# Nanobody replacements against a NIPSNAP domain

The binder covers a mixed surface on a NIPSNAP domain-containing protein from the TACK group: aromatic side chains from strands and helices, a helical face bearing methionines and glutamates, and a proline-rich loop. Every verdict on binding comes from a computed assessment of the interface, and the structures are likewise models rather than measurements.

Target sequence: MLYIFNFNLKEYKVMEYQKFIKENEKTMVEHAPKGWKYMGTYFYVLGFGPYTAAQFWEISDYADFDTFRNHEDPTWLKLMERSMEFGTPEPTPAWLLREAGDTKITEPKKKP

Starting nanobody: QVQLVESVGGLVQPGDSLRLSCAASGPGSSPLIYAWFRQVPGKEREFVSHIIRESLTYYADSVEGRFTISRDSAKRTVYLQMNTLAPEDTAAYYCAAGRLFLFPPDDEDAYQSWGQGTLVTVSS

Numbering runs sequentially along each chain, not by an antibody scheme. Every replacement is in the binder, and each mutant is compared with the parent, the best design so far.

## 1. Positions 32, 33, 102 and 109

The replacements are L to F at position 32, I to Q at 33, L to V at 102 and D to G at 109. In CDR1, L32 contacts target E81 and M84, and I33 contacts M84. In CDR3, L102 lies against target F5, W57 and F68 and makes a backbone hydrogen bond to Y3, while D109 pairs with R69.

The mutant scores far below the parent. No reliable pose emerges, and no single replacement can be blamed.

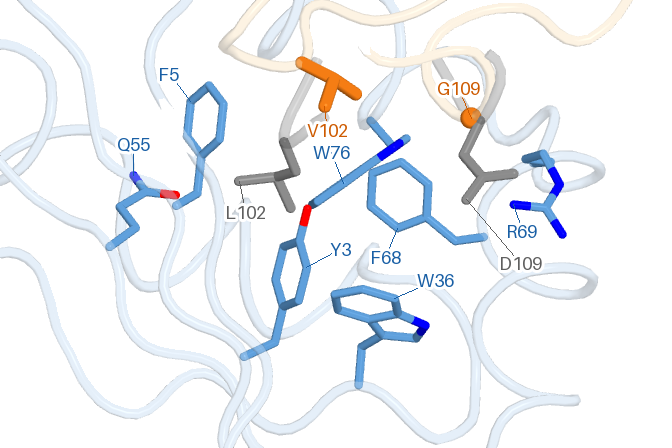
L to V at 102 and D to G at 109, overlaid on the parent's pose near target Y3, F5, F68 and R69, with old side chains gray, new ones orange and target residues blue. These views use one predicted model apiece and draw its polar contacts as dashes; some don't hold up in repeat predictions, and the text doesn't count them.

## 2. Positions 52, 58, 101 and 112

This mutant combines I to V at position 52, Y to S at 58, F to L at 101 and Q to L at 112. I52 touches target M84, Y58 covers P89 through P91, F101 meets F5 and M84, and Q112 grazes R69.

The set is predicted to destabilize the complex severely, and the binding geometry is uncertain. Three contacting side chains shrink together, which may remove too much packing.

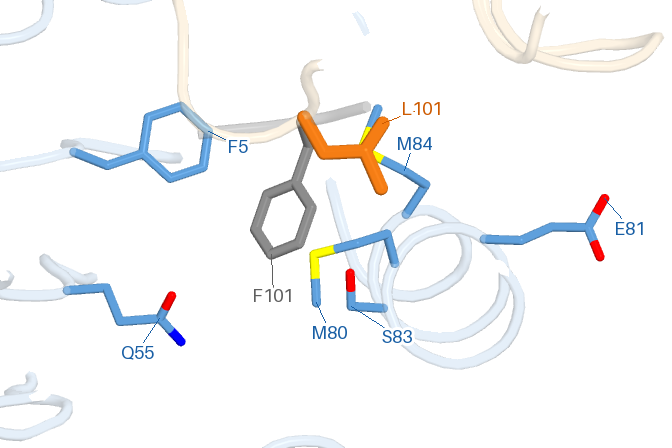
F to L at 101 near target F5, M80 and M84.

## 3. Positions 32, 58, 101 and 103

L to F at position 32 comes with Y to K at 58, F to N at 101 and F to L at 103. L32 contacts target E81 and M84, Y58 the proline-rich loop, F101 both F5 and M84, and F103 the group F65, F68 and R69.

The mutant greatly underperforms in silico and cannot be placed reliably. Losing three aromatic contacts at once is a plausible cause.

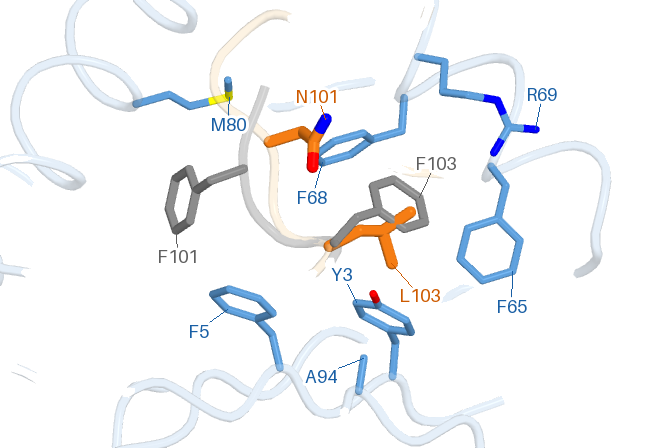
F to L at 103 and F to N at 101, overlaid on the parent's pose near target F5, F65, F68 and M80.

## 4. Position 30

The replacement is S to N at position 30, a CDR1 site without lasting target contact.

It scores level with the parent, which stays. N30 also makes no regular contact, probably explaining the tolerance.

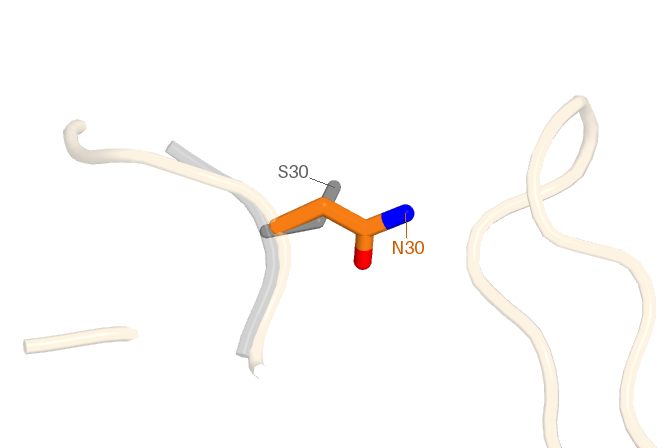
S to N at 30, with no target residue close enough to draw.

## 5. Position 103

F to V at position 103 removes the ring resting on target F65, F68 and R69.

Predicted stability is essentially unchanged, and the parent is kept. V103 only brushes target Y3, F5 and F68, so the ring seems dispensable despite its contacts.

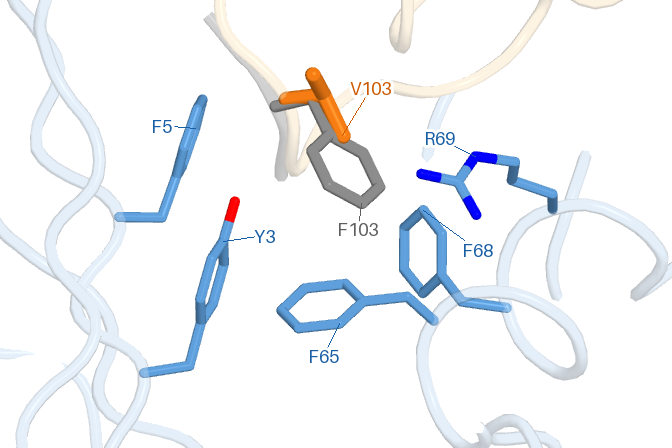
F to V at 103 near target F65, F68 and R69.

## 6. Position 102

L to I at position 102 reshapes the residue that nestles among target F5, W57 and F68 and hydrogen bonds to Y3 through its backbone.

The mutant underperforms in silico, with no dependable pose. Isoleucine matches leucine in size but branches nearer the backbone, which may spoil the fit or the hydrogen bond.

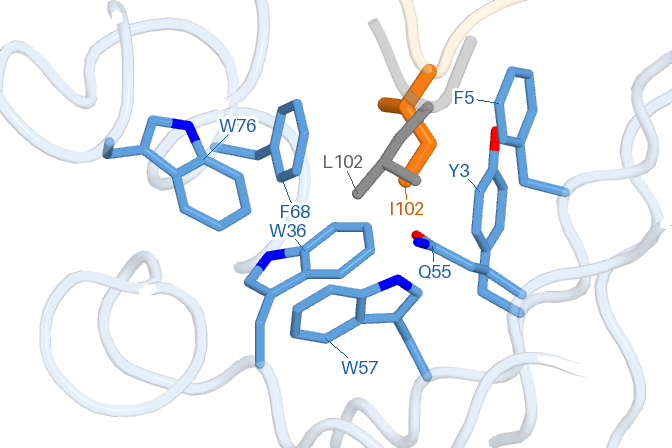
L to I at 102 among target Y3, F5, W57 and F68.

## 7. Position 102

L to E at position 102 swaps the leucine beside target Y3, F5, W57 and F68 for an acid.

This is predicted to destabilize the complex strongly, and no convincing pose is found. Burying a carboxylate among aromatic rings probably costs hydration that the pocket cannot repay.

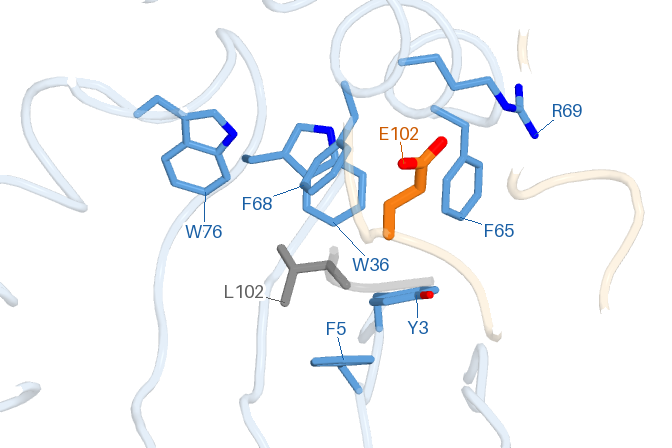
L to E at 102 near target Y3, F5 and F68.

## 8. Position 99

R to K at position 99 changes a CDR3 residue that forms a salt bridge with target E72 and leans on L77.

The mutant ties with the parent in silico and is not adopted. K99 keeps both interactions, suggesting that either long, positive side chain serves.

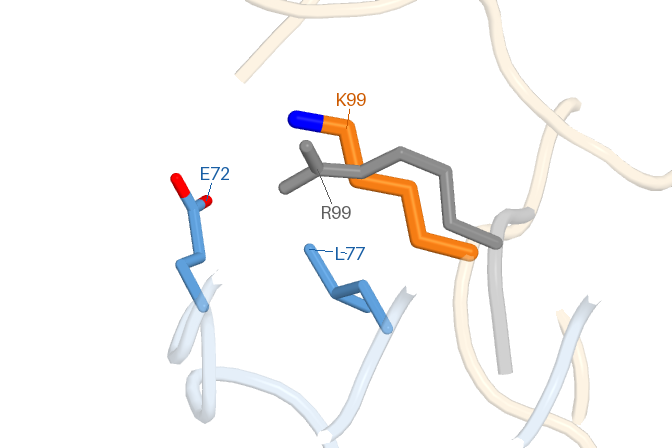
R to K at 99 beside target E72 and L77.

## 9. Position 105

P to L at position 105 replaces a CDR3 proline lying against target P91.

The mutant scores far above the parent and takes its place. L105 itself only skims target M84 and P91, while binder L102 gains contact with M80 and binder F103 loses F68. Removing proline's backbone constraint may let the loop settle better, since the new side chain's contacts explain little.

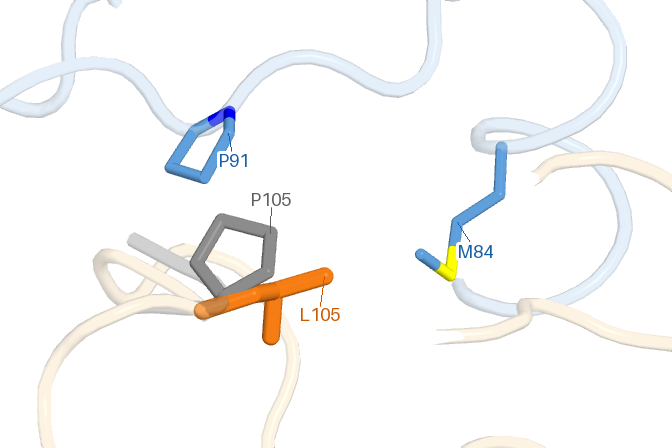
P to L at 105 near target M84 and P91.

## 10. Positions 33, 53, 102 and 109

The replacements are I to R at position 33, R to I at 53, L to F at 102 and D to G at 109. I33 touches target M84, R53 forms salt bridges with E81 and E85, L102 fills the aromatic pocket, and D109 now just grazes R69.

Together they are predicted to destabilize the complex. R33 still meets target M84, but I53 trades the salt bridges for packing on M84 and E85. F102 retains the Y3 hydrogen bond and gains Q55, yet loses W57 and W76. Lost charge pairing or poorer pocket fit could be responsible.

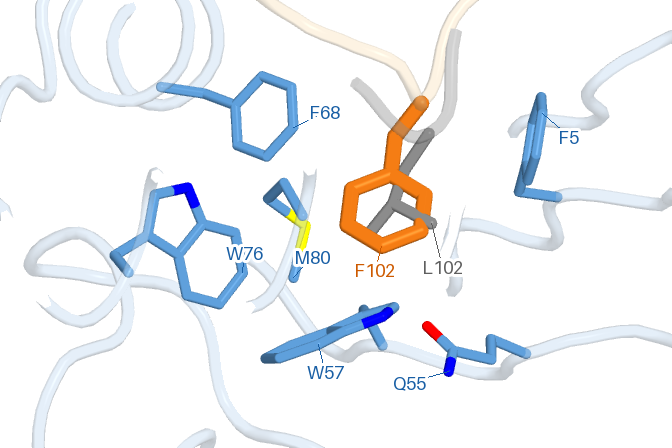
L to F at 102 among target F5, Q55, W57, F68, W76 and M80.

## 11. Position 54

E to Q at position 54 neutralizes a CDR2 residue with no persistent target contact.

The prediction hardly moves, so the parent stands. Q54 also stays off the target, and this charge appears unimportant.

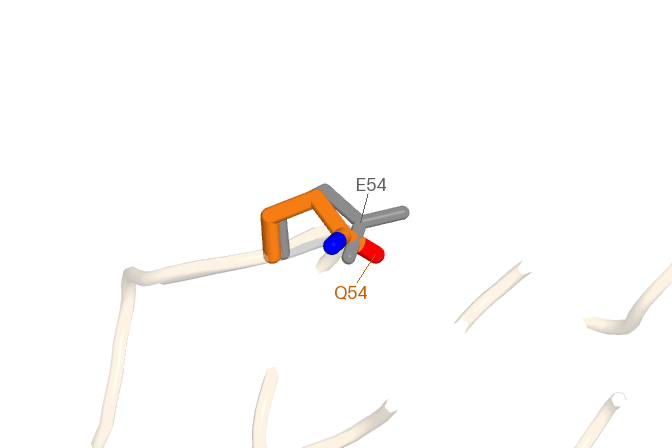
E to Q at 54, with no target residue within drawing range.

## 12. Position 58

Y to V at position 58 shrinks the CDR2 side chain covering target P89, E90 and P91.

It scores below the parent. V58 reaches the same residues, but aromatic faces stack well on proline rings, and valine probably offers less surface.

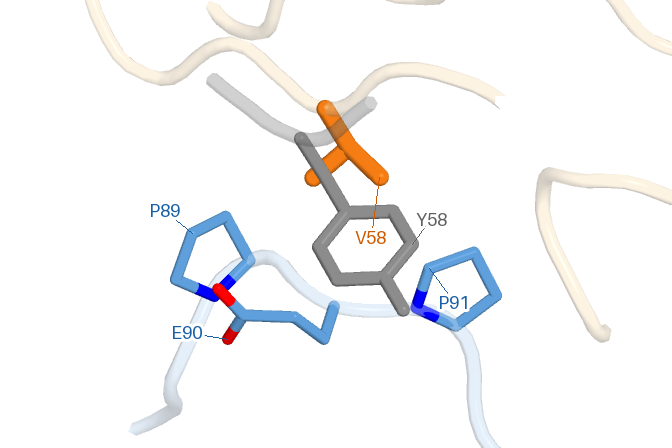
Y to V at 58 against target P89, E90 and P91.

## 13. Positions 31, 32, 56 and 108

This mutant carries P to V at position 31, L to F at 32, L to E at 56 and E to P at 108. L32 touches target E81 and L56 touches P89, while P31 and E108 have no regular partners.

It outperforms the parent in silico, and all four replacements carry forward. E56 forms a salt bridge with target K10, and F32 adds L77 to its E81 contact. V31 and P108 remain off the target. The charge pair and wider packing may help, but neither is tested alone.

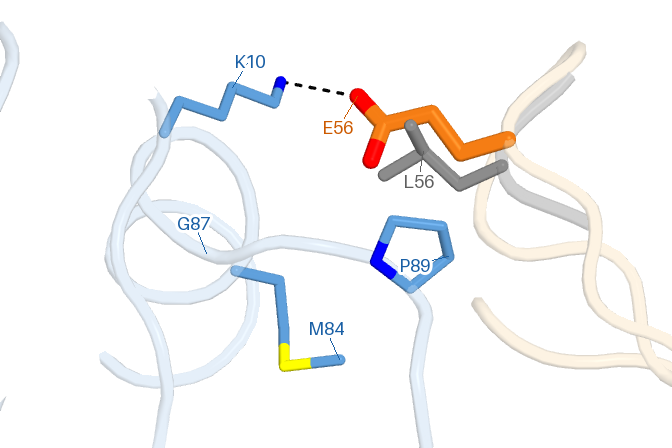
L to E at 56 near target K10, G87 and P89.

## 14. Position 33

I to L at position 33 alters a CDR1 contact with target M84.

The mutant scores about even with the parent, which is retained. L33 has no consistent contact, so this touch on M84 seems to contribute little.

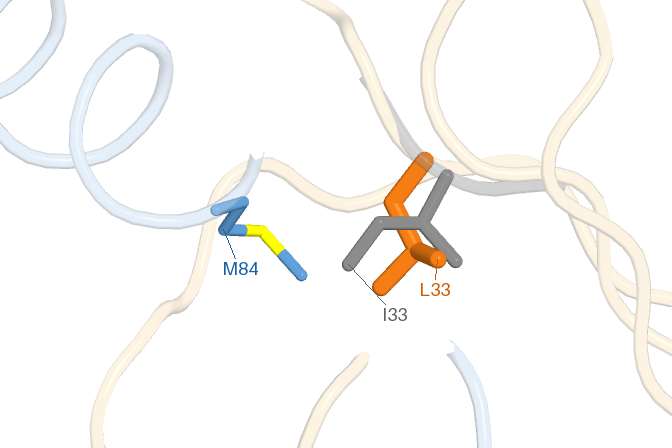
I to L at 33 near target M84.

## 15. Positions 28, 100, 105 and 112

The replacements are G to T at position 28, L to G at 100, L to P at 105 and Q to N at 112. G28 has no steady partner, L100 rests on target F68 and R69, L105 skims M84 and P91, and Q112 grazes R69.

The mutant underperforms in silico. G100 loses its contacts, P105 returns to target P91, and binder L102 loses W76. T28 stays clear, and N112 brushes target R69 and N70. The restored proline is a suspect, given mutant 9, but is not isolated here.

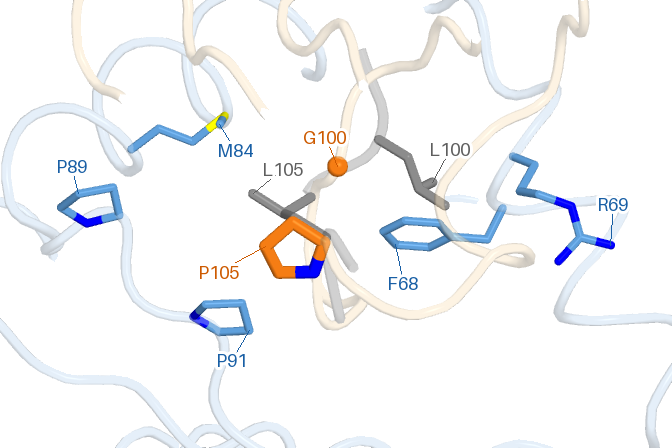
L to P at 105 and L to G at 100 near target F68, R69, M84 and P91.

## 16. Positions 32, 56, 100 and 105

F to L at position 32 accompanies E to Q at 56, L to G at 100 and L to T at 105. F32 contacts target L77 and E81, E56 pairs with K10, L100 meets F68 and R69, and L105 lightly touches M84 and P91.

The set is predicted to leave stability about the same, and the parent remains. L32 contacts target E81 and M84, Q56 hydrogen bonds to K10, and G100 and T105 make only glancing contacts. Binder F101 gains target F68 and L77, perhaps compensating for the missing L100. Avoiding proline at 105 may matter more than having leucine there.

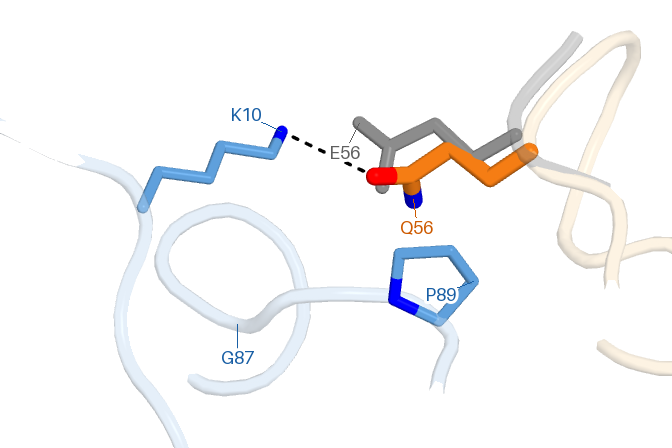
E to Q at 56 near target K10, G87 and P89.

## What the predictions favor

The best design overall is mutant 13, with V31, F32, E56, L105 and P108. It scores far above the start, and its predicted interface is moderately confident.

Final nanobody: QVQLVESVGGLVQPGDSLRLSCAASGPGSSVFIYAWFRQVPGKEREFVSHIIRESETYYADSVEGRFTISRDSAKRTVYLQMNTLAPEDTAAYYCAAGRLFLFPLDDPDAYQSWGQGTLVTVSS

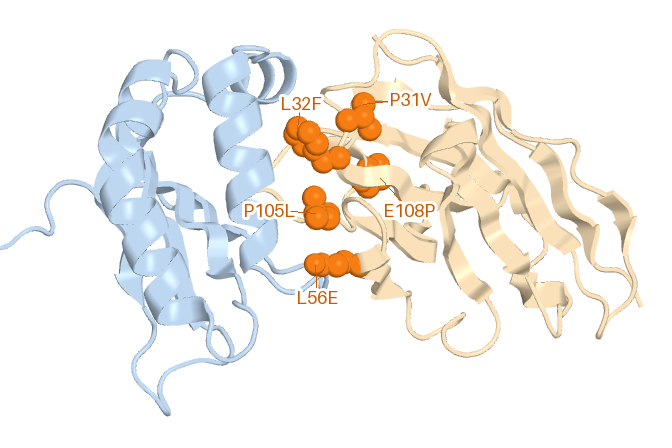
The final complex, with the target pale blue, the binder pale orange and side chains that differ from the start as orange spheres.

The predictions favor leucine at binder position 102, seated among target F5, W57, W76 and M80 with its backbone bonded to Y3. They favor tyrosine at 58 over the target's proline-rich loop, and a residue other than proline at 105. Binder F101, with I52, covers the helical face around target M84, although neither is tested alone.

Around this core, the models pair binder R53 with target E81 and E85, arginine or lysine at 99 with E72, and glutamate or glutamine at 56 with K10. Binder positions 30, 33, 54 and 103 tolerate the single replacements tried. The predictions argue against isoleucine or an acid at 102, valine at 58, proline at 105, and stripping several aromatic contacts at once.